# Side-chain substitutions in a minibinder against a bacterial cupin domain-containing protein

The surface covered by the binder lay on a bacterial cupin domain-containing protein. It comprised β-strands and loops from the N-terminal part of the chain, together with a short helix and a loop near the C-terminus, and it mixed aromatic with charged side chains. The binder was a helical protein of 70 residues. All structures and binding outcomes described here were computed, and none was measured.

Target sequence: MDVKFFEFDKLPFEKVTDKVYRHYVWGEKIMLVYFKLEKGAIVPEHHHPNEQVTYILKGSVEVTTQGKKYVVKQGEVLILPANVPHRFEALEDCIDLDVFSPPRQDWLDGTDSYLKK

Starting binder sequence: DAFFEYFQEVLDSVRRRYDAAEAAGDEGAMRALRSLQRRLNGVRGDGYKPTPENLRILEEVLREAEEFPE

The two are predicted to dock like this:
């Protein structure tokens, strides 16, 4: 199993949907994602079997989950357990670093709902 | 970056045809187009390097995707 090296910040961004861009790298057990969210970007409510760490590097997002709203600001972390539904709204232009375990197989298989919108 | 733009063009073509297959209820086409998207992961997972192999993957996926309606 080979070590992989990336200049992560220099990878080009794939457009996911309006105002939402990302690039990501993955190994066997972990995926690291760099999201660029423009103000007002909406990631509609969804769930996945992956545990998710959301670490906001710039700006702020409102996360709606389990009937609660969290405003996650620069330097703050939200951890979403497997299969917990969540919705994100960018309150300003954001850089959101997400970690998934295991890697998002739906992204790797092209079955993610973002590709349909 | 011309190579990344080509990657995006190929991915967009596969995606449009997948959407059409889904709207038509054509599960066979949907499976084939998902397989093409998985092949594109080789290029993405390599960091979009413009190697001869990655270029060949893009050319093959684009050609195969053209067998399906948009």
């Amino acid at each position: 199993m080979d070590v992989k090296f990336f200049e992560f910040d220099k990878l080009p961004f794939e457009k996911v949907t309006d105002k939402v861009y990302r690039h990501y790298v993955w190994g066997e057990k972990i995926m690291l994602v760099y999201f660029k969210l423009e103000k007002g970007a909406i990631v509609p409510e969804h769930h996945h079997p992956n545990e998710q760490v959301t670490y906001i590097l710039k700006g702020s997002v409102e996360v709606t989950t389990q009937g609660k709203k969290y405003v996650v600001k620069q330097g703050e972390v939200l951890i979403l357990p497997a299969n917990v539904p969540h919705r994100f709204e960018a309150l300003e232009d954001c850089i959101d670093l997400d970690v998934f375990s295991p890697p998002r197989q739906d992204w790797l298989d092209g079955t993610d709902s973002y590709l349909k919108k | 970056d011309a190579f990344f733009e080509y990657f995006q063009e190929v991915l967009d073509s596969v995606r449009r045809r997948y959407d059409a297959a889904e709207a038509a209820g054509d599960e066979g086409a949907m499976r084939a187009l998902r397989s093409l998207q998985r092949r594109l992961n080789g290029v993405r997972g390599d960091g979009y390097k413009p190697t001869p192999e990655n270029l060949r993957i893009l050319e093959e996926v684009l050609r195969e995707a053209e067998e399906f309606p948009e």

At the start, the binder's first helix lay against target Pro12, Phe13, Glu14 and Lys116, while its second helix met target Glu14, Tyr24, Trp26 and the stretch from Leu108 to Thr111. Each design was built on and compared with the best one so far, called the reference. Substitutions always refer to the binder.

## 1. Arg38Lys + Asn41Val

The predicted effect of Arg38Lys + Asn41Val was strongly unfavorable for binding. In the second helix, Arg38 had rested against target Asp109, while Asn41 had contacted target Trp26 and Leu108 and formed a hydrogen bond to the Leu108 backbone. Valine cannot make that side-chain bond, and lysine keeps arginine's charge but has a shorter reach. Either change could have contributed, but the variant could not be placed reliably on the target. The starting design remained the reference.

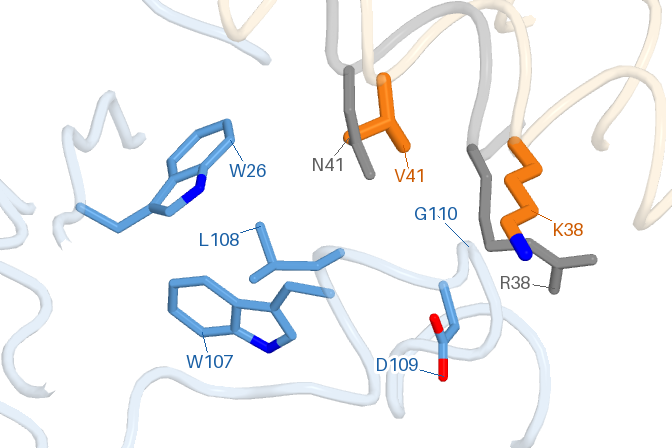
Arg38Lys + Asn41Val near target Trp26, Leu108 and Asp109, with old side chains in gray, new ones in orange and target residues in blue. In every panel, a dashed line is a polar contact in that particular model; only those that persist from model to model count as bonds in the text.

## 2. Phe7Asn + Arg15Met + Glu22Lys + Gly45Met

Phe7Asn + Arg15Met + Glu22Lys + Gly45Met, applied to the starting binder, yielded a much looser predicted binder. In the first helix, Phe7 had lain against target Glu14 and Arg15 against target Lys116, whereas Glu22 had no persistent partner. Gly45, in the second helix, had only grazed target Phe6 and Trp26. Losing the aromatic ring or the arginine may have weakened the first helix's hold, although no dependable complex emerged to show this. The set was not retained.

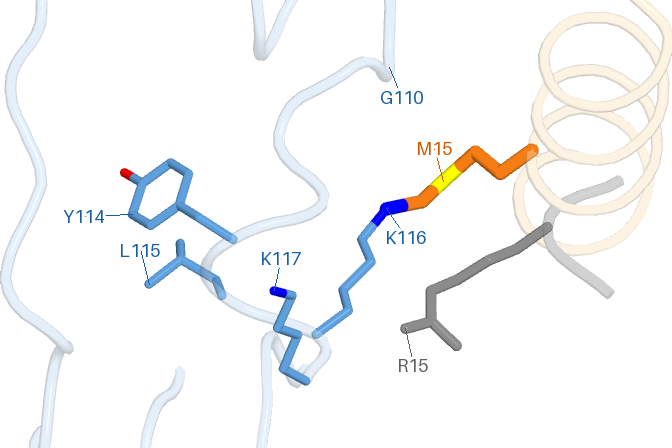
Arg15Met with target Gly110 and the segment from Tyr114 to Lys117.

## 3. Phe4Trp + Tyr18Lys

Following Phe4Trp + Tyr18Lys, the complex showed impaired predicted binding. Both positions lay in the first helix, where Phe4 had covered target Pro12, Phe13 and Glu14, and Tyr18 had brushed target Lys116. Tryptophan may have been too bulky for that site, or the new lysine may have been repelled by the target's lysine. The variant's placement was too uncertain to distinguish these explanations, and the reference was unchanged.

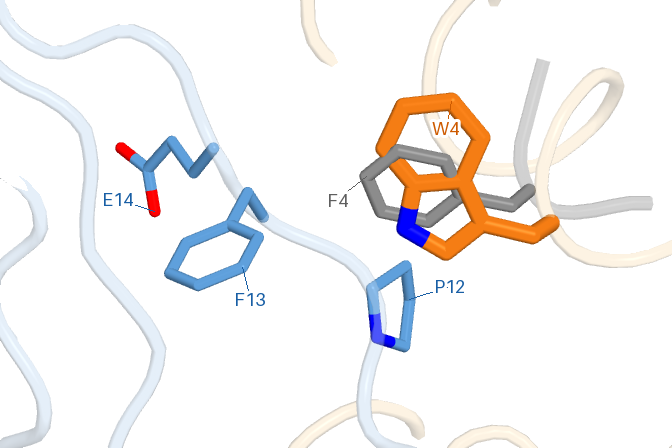
Phe4Trp beside target Pro12, Phe13 and Glu14.

## 4. Gly45Met

With Gly45Met, the binder was predicted to grip the target far better. Where glycine had scarcely reached the surface, methionine settled against target Phe6, Val25 and Trp26. Its flexible, nonpolar side chain probably filled a vacant hydrophobic patch, and methionine also suits a helix better than glycine does. Elsewhere, binder Arg15 gained a salt bridge with target Asp112, and binder Tyr18 met target Thr111.

This design became the reference. The same substitution had been present in design 2, suggesting that its companions there had masked its benefit.

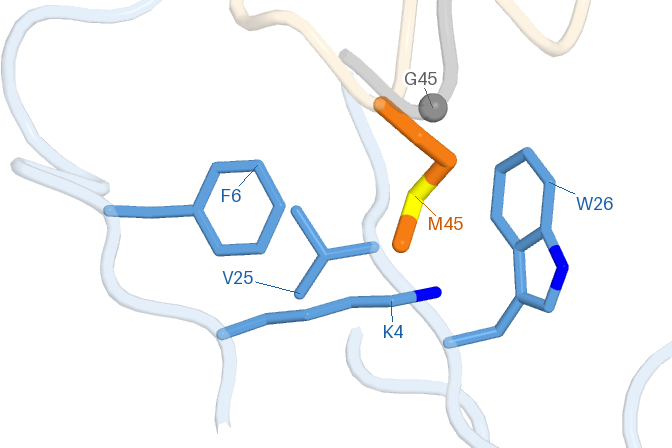
Gly45Met with target Lys4, Phe6, Val25 and Trp26.

## 5. Arg34Lys + Gly47Ala

Predicted binding under Arg34Lys + Gly47Ala was improved. In the second helix, Arg34 had by now contacted target Asp109 and Thr111, and lysine kept only the Thr111 contact. In the loop after that helix, Gly47 had skimmed target Phe6 and Leu11, whereas alanine sat directly against Phe6. The added methyl group plausibly extended the nonpolar cover provided by binder Met45, but neither substitution was examined alone. Both were carried into the new reference.

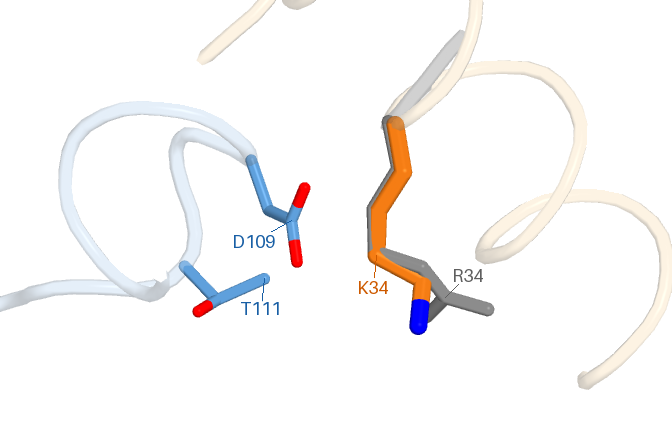
Arg34Lys near target Asp109 and Thr111.

## 6. Glu66Arg

The computed effect of Glu66Arg was essentially neutral for binding. Neither side chain at this third-helix position made lasting contact with the target, which probably explained why a charge reversal mattered so little. Binder Gln8 gained contacts with target Glu14 and Lys15, without a clear benefit. The substitution was not adopted.

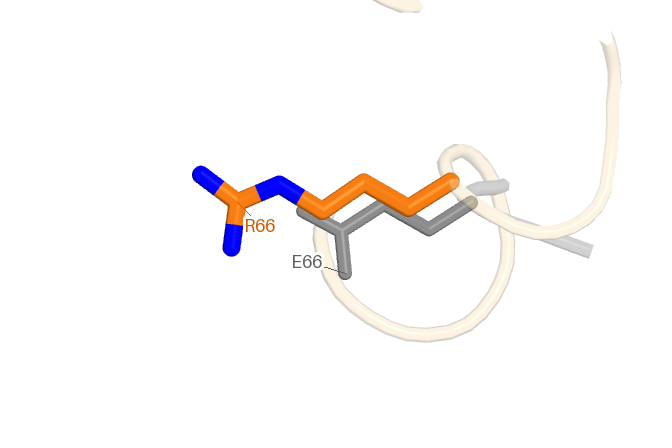
Glu66Arg, with no target residue close enough to be drawn.

## 7. Gly42Lys

Gly42Lys, applied to the reference, yielded a looser predicted binder. Position 42 lay in the second helix, and neither glycine nor lysine engaged the target consistently. Binder Tyr48 lost its packing against target Glu14, which might indicate a small shift at the interface, but the local contacts did not explain the decline. The reference kept its glycine.

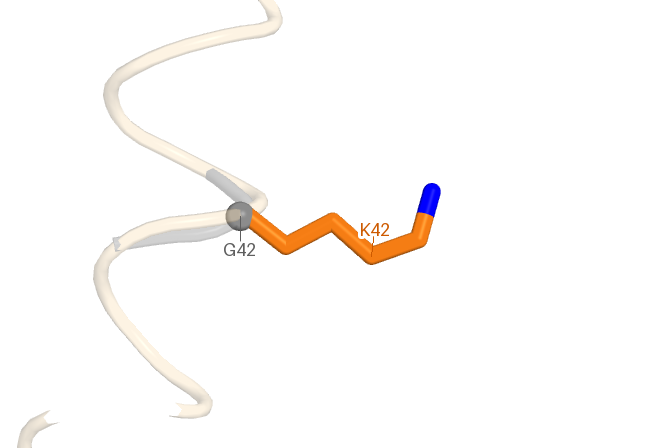
Gly42Lys, with no target residue within drawing range.

## 8. Phe4Ile + Gln8Ile + Tyr18His + Glu22Pro

Following Phe4Ile + Gln8Ile + Tyr18His + Glu22Pro, the complex showed severely impaired predicted binding. Of the target residues that Phe4 had covered, Ile4 retained Pro12 but lost Phe13 and Glu14. Ile8 touched target Glu14 but could not reproduce Gln8's hydrogen bond to the backbone of target Lys15. His18 preserved the contact with target Thr111. Pro22 stayed clear of the target, though proline could have distorted the first helix.

Binder Gln37 also gained a hydrogen bond to the backbone of target Gly110 while losing contact with target Asp109. The weaker engagement of the first helix was a plausible cause of the decline, and the set was discarded.

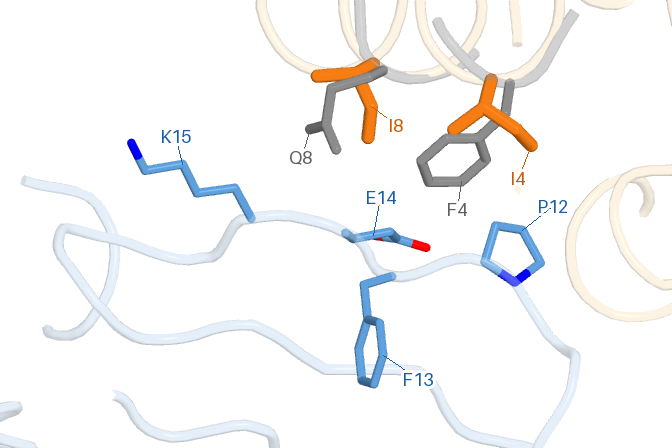
Phe4Ile + Gln8Ile along target Pro12, Phe13, Glu14 and Lys15.

## 9. Phe4Gln + Tyr6Phe + Gln37Asn + Glu66Arg

With Phe4Gln + Tyr6Phe + Gln37Asn + Glu66Arg, the binder was expected to grip the target better. Gln4 kept the contact with target Pro12 and replaced the ring's other contacts with a hydrogen bond to the backbone of target Phe13. In the second helix, the shorter Asn37 met target Asp109 and Gly110, as glutamine had. Binder positions 6 and 66 remained out of steady contact. Along the first helix, binder Gln8 now leaned on target Lys15 and binder Leu11 on target Glu14.

An amide able to bond with the target backbone may have suited position 4 better than the nonpolar side chains tried there. That substitution was not isolated, however, and of the four only Glu66Arg had been examined alone, with little effect. All four entered the new reference.

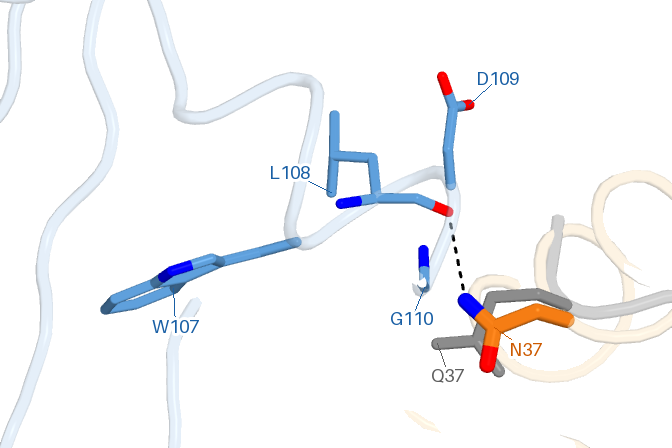
Gln37Asn beside target Trp107, Leu108, Asp109 and Gly110.

## 10. Leu11Glu + Met45Ala + Ala47Arg + Tyr48Glu

Predicted binding under Leu11Glu + Met45Ala + Ala47Arg + Tyr48Glu was greatly impaired. Leu11 and the loop residue Tyr48 had both contacted target Glu14, with the tyrosine also hydrogen bonding to it and touching target Pro12. Glutamates at these positions would bring like charges to that acidic residue. Ala45 would vacate much of the patch at target Phe6, Val25 and Trp26, and Arg47 would put a large charged group beside Phe6. These explanations remained inferences, since no trustworthy binding arrangement was obtained. The reference stood.

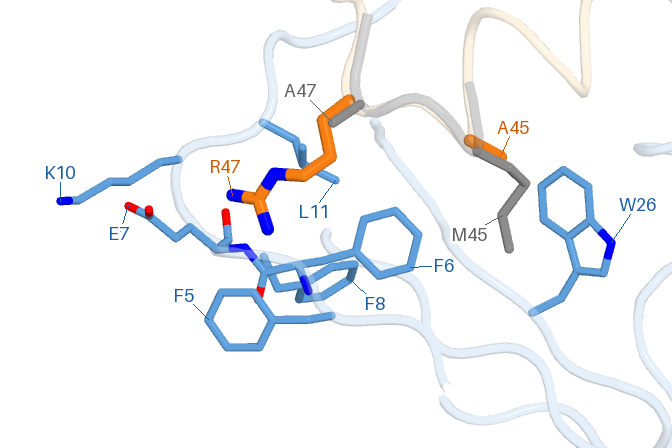
Met45Ala + Ala47Arg, with the variant laid onto the earlier design's pose, near target Phe6, Leu11 and Trp26.

## 11. Gln4Glu + Phe7Met + Met45Tyr + Tyr48Ile

The modelled effect of Gln4Glu + Phe7Met + Met45Tyr + Tyr48Ile was strongly unfavorable for binding. Glu4 still touched target Pro12 but lost the hydrogen bond to the target Phe13 backbone. Met7 did not maintain phenylalanine's contact with target Glu14. Ile48 kept target Pro12 but gave up both the packing and the hydrogen bond to Glu14, and binder Arg15 lost contact with target Gly110.

Tyr45 retained target Phe6 and Trp26, exchanged Val25 for Lys4 and formed a hydrogen bond to the Trp26 backbone. Any benefit from that bond was apparently outweighed, perhaps by the losses around target Glu14. None of the substitutions was kept.

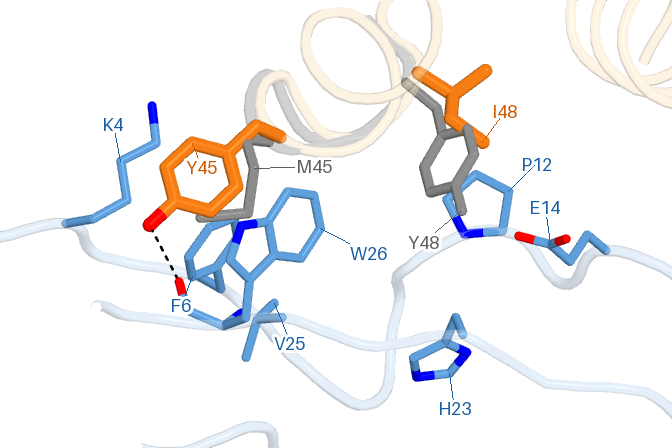
Met45Tyr + Tyr48Ile with target Lys4, Phe6, Pro12, Glu14, Val25 and Trp26.

## 12. Phe7Met + Asn37Glu + Arg44Lys + Ala47Val

Phe7Met + Asn37Glu + Arg44Lys + Ala47Val, applied to the reference, yielded a far looser predicted binder. In the second helix, Arg44 had formed a salt bridge with target Glu14 and a hydrogen bond to target Tyr24, while lying against Tyr24 and Trp26. Lysine lacks the flat guanidinium group that suits such combined roles. In addition, Glu37 would place an acid near target Asp109, Val47 might crowd target Phe6, and Met7 removed the ring beside target Glu14. The complex could not be modelled with confidence, and the set was dropped.

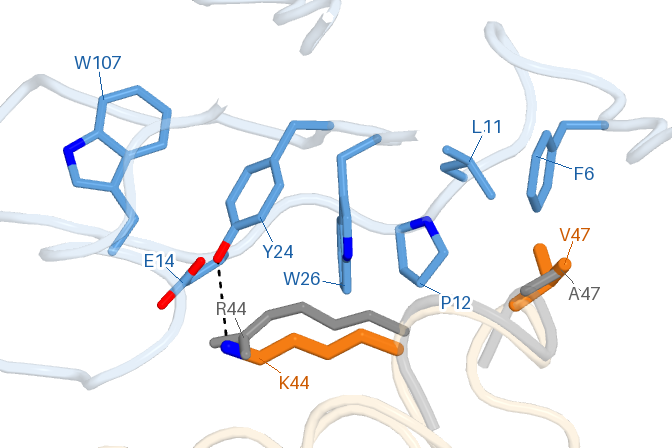
Arg44Lys + Ala47Val near target Phe6, Glu14, Tyr24 and Trp26.

## 13. Phe7Met + Leu11Pro

Following Phe7Met + Leu11Pro, the complex showed sharply impaired predicted binding. Both original side chains had rested on target Glu14 from successive turns of the first helix. Proline lacks the backbone hydrogen needed for helical bonding and may have disrupted this segment, although no reliable bound structure was available. Every design that replaced Phe7 had fared poorly, but always with other substitutions present, so its own contribution remained uncertain. The reference was retained.

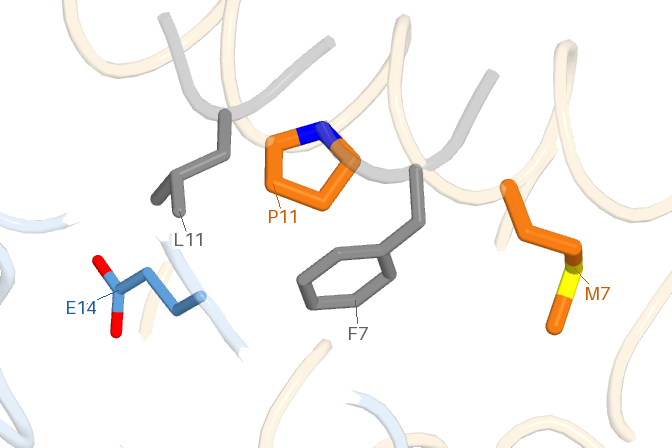
Phe7Met + Leu11Pro beside target Glu14.

## 14. Ser13Ala

With Ser13Ala, the binder was predicted to grip the target about the same. Neither residue at this first-helix position had a stable target partner. Alanine generally favors helices, but that brought no evident advantage here, and the substitution was not carried forward.

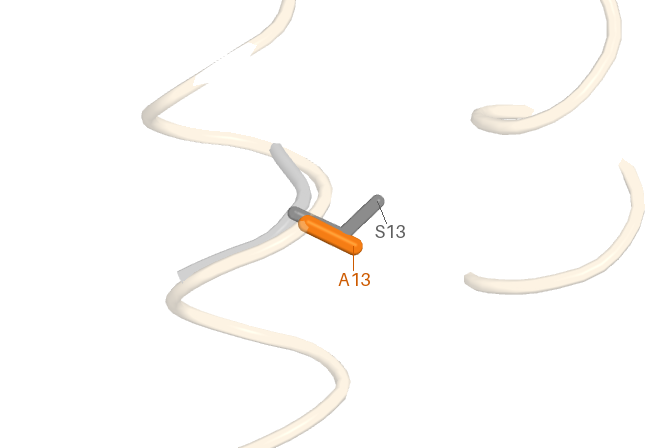
Ser13Ala, with no target residue near enough to appear.

## 15. Glu5Asp + Gly42Lys

Predicted binding under Glu5Asp + Gly42Lys was approximately preserved. Neither position contacted the target consistently before or after the change, and aspartate conserved the charge in the first helix. Gly42Lys alone had been unfavorable in design 7, so its effect may have depended on the surrounding sequence. The contacts did not account for the difference, and the reference stayed the same.

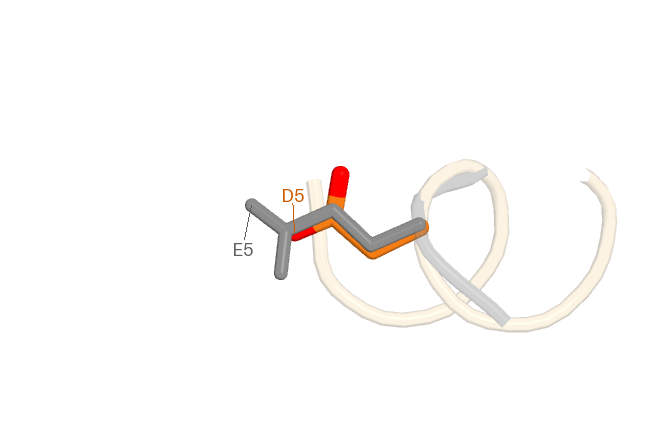
Glu5Asp, with no target residue in drawing range.

## 16. Ala2Pro

The computed effect of Ala2Pro was roughly neutral for binding. Neither residue held a contact with the target. Proline is usually tolerated at the beginning of a helix, where its missing backbone hydrogen is not needed. The substitution was not adopted.

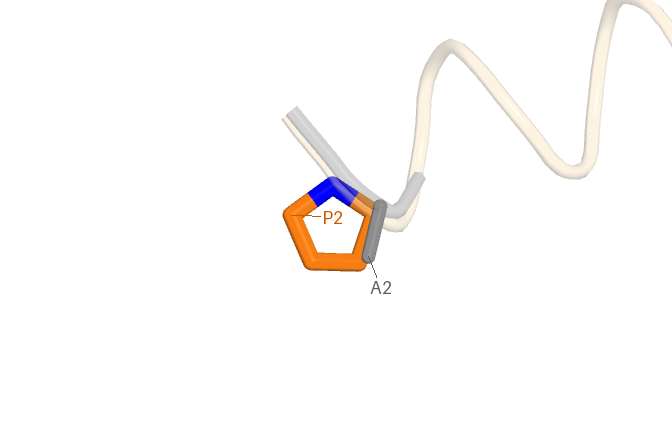
Ala2Pro, with no target residue close enough to be shown.

## The best design and what the predictions favored

Design 9 was the best overall. It carried Phe4Gln + Tyr6Phe + Arg34Lys + Gln37Asn + Gly45Met + Gly47Ala + Glu66Arg and was predicted to bind far better than the starting design, with a confidently modelled interface.

Final binder sequence: DAFQEFFQEVLDSVRRRYDAAEAAGDEGAMRALKSLNRRLNGVRMDAYKPTPENLRILEEVLREAREFPE

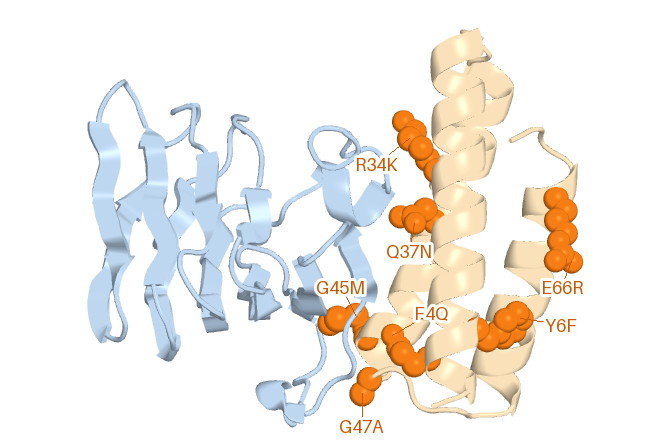
The whole final complex, with the target in pale blue, the binder in pale orange and the side chains that differ from the start as orange spheres.

The predictions most clearly favored a flexible hydrophobic side chain at binder position 45, where methionine covered target Phe6, Val25 and Trp26 and gave a large gain on its own. A small alanine at position 47 complemented it.

Other preferences rested on combined substitutions and modelled contacts. Around target Glu14, the predictions favored arginine at binder position 44 for the salt bridge, tyrosine at 48 for the hydrogen bond, and phenylalanine at 7 and leucine at 11 for nonpolar packing. Amides suited the accessible target backbone, with binder Gln4 bonding to Phe13, Gln8 to Lys15 and Asn41 to Leu108. Near the target's C-terminus, the best design paired opposite charges: binder Arg38 with Asp109, Arg15 with Asp112 and Asp19 with Lys116. Binder Arg15 also lay near the like charge of target Arg22.

The predictions disfavored designs that placed acids near target Glu14 or Asp109, removed the backbone-bonding amides, enlarged binder position 47 or put proline within the body of the first helix. Changes confined to positions outside the interface brought no predicted gain.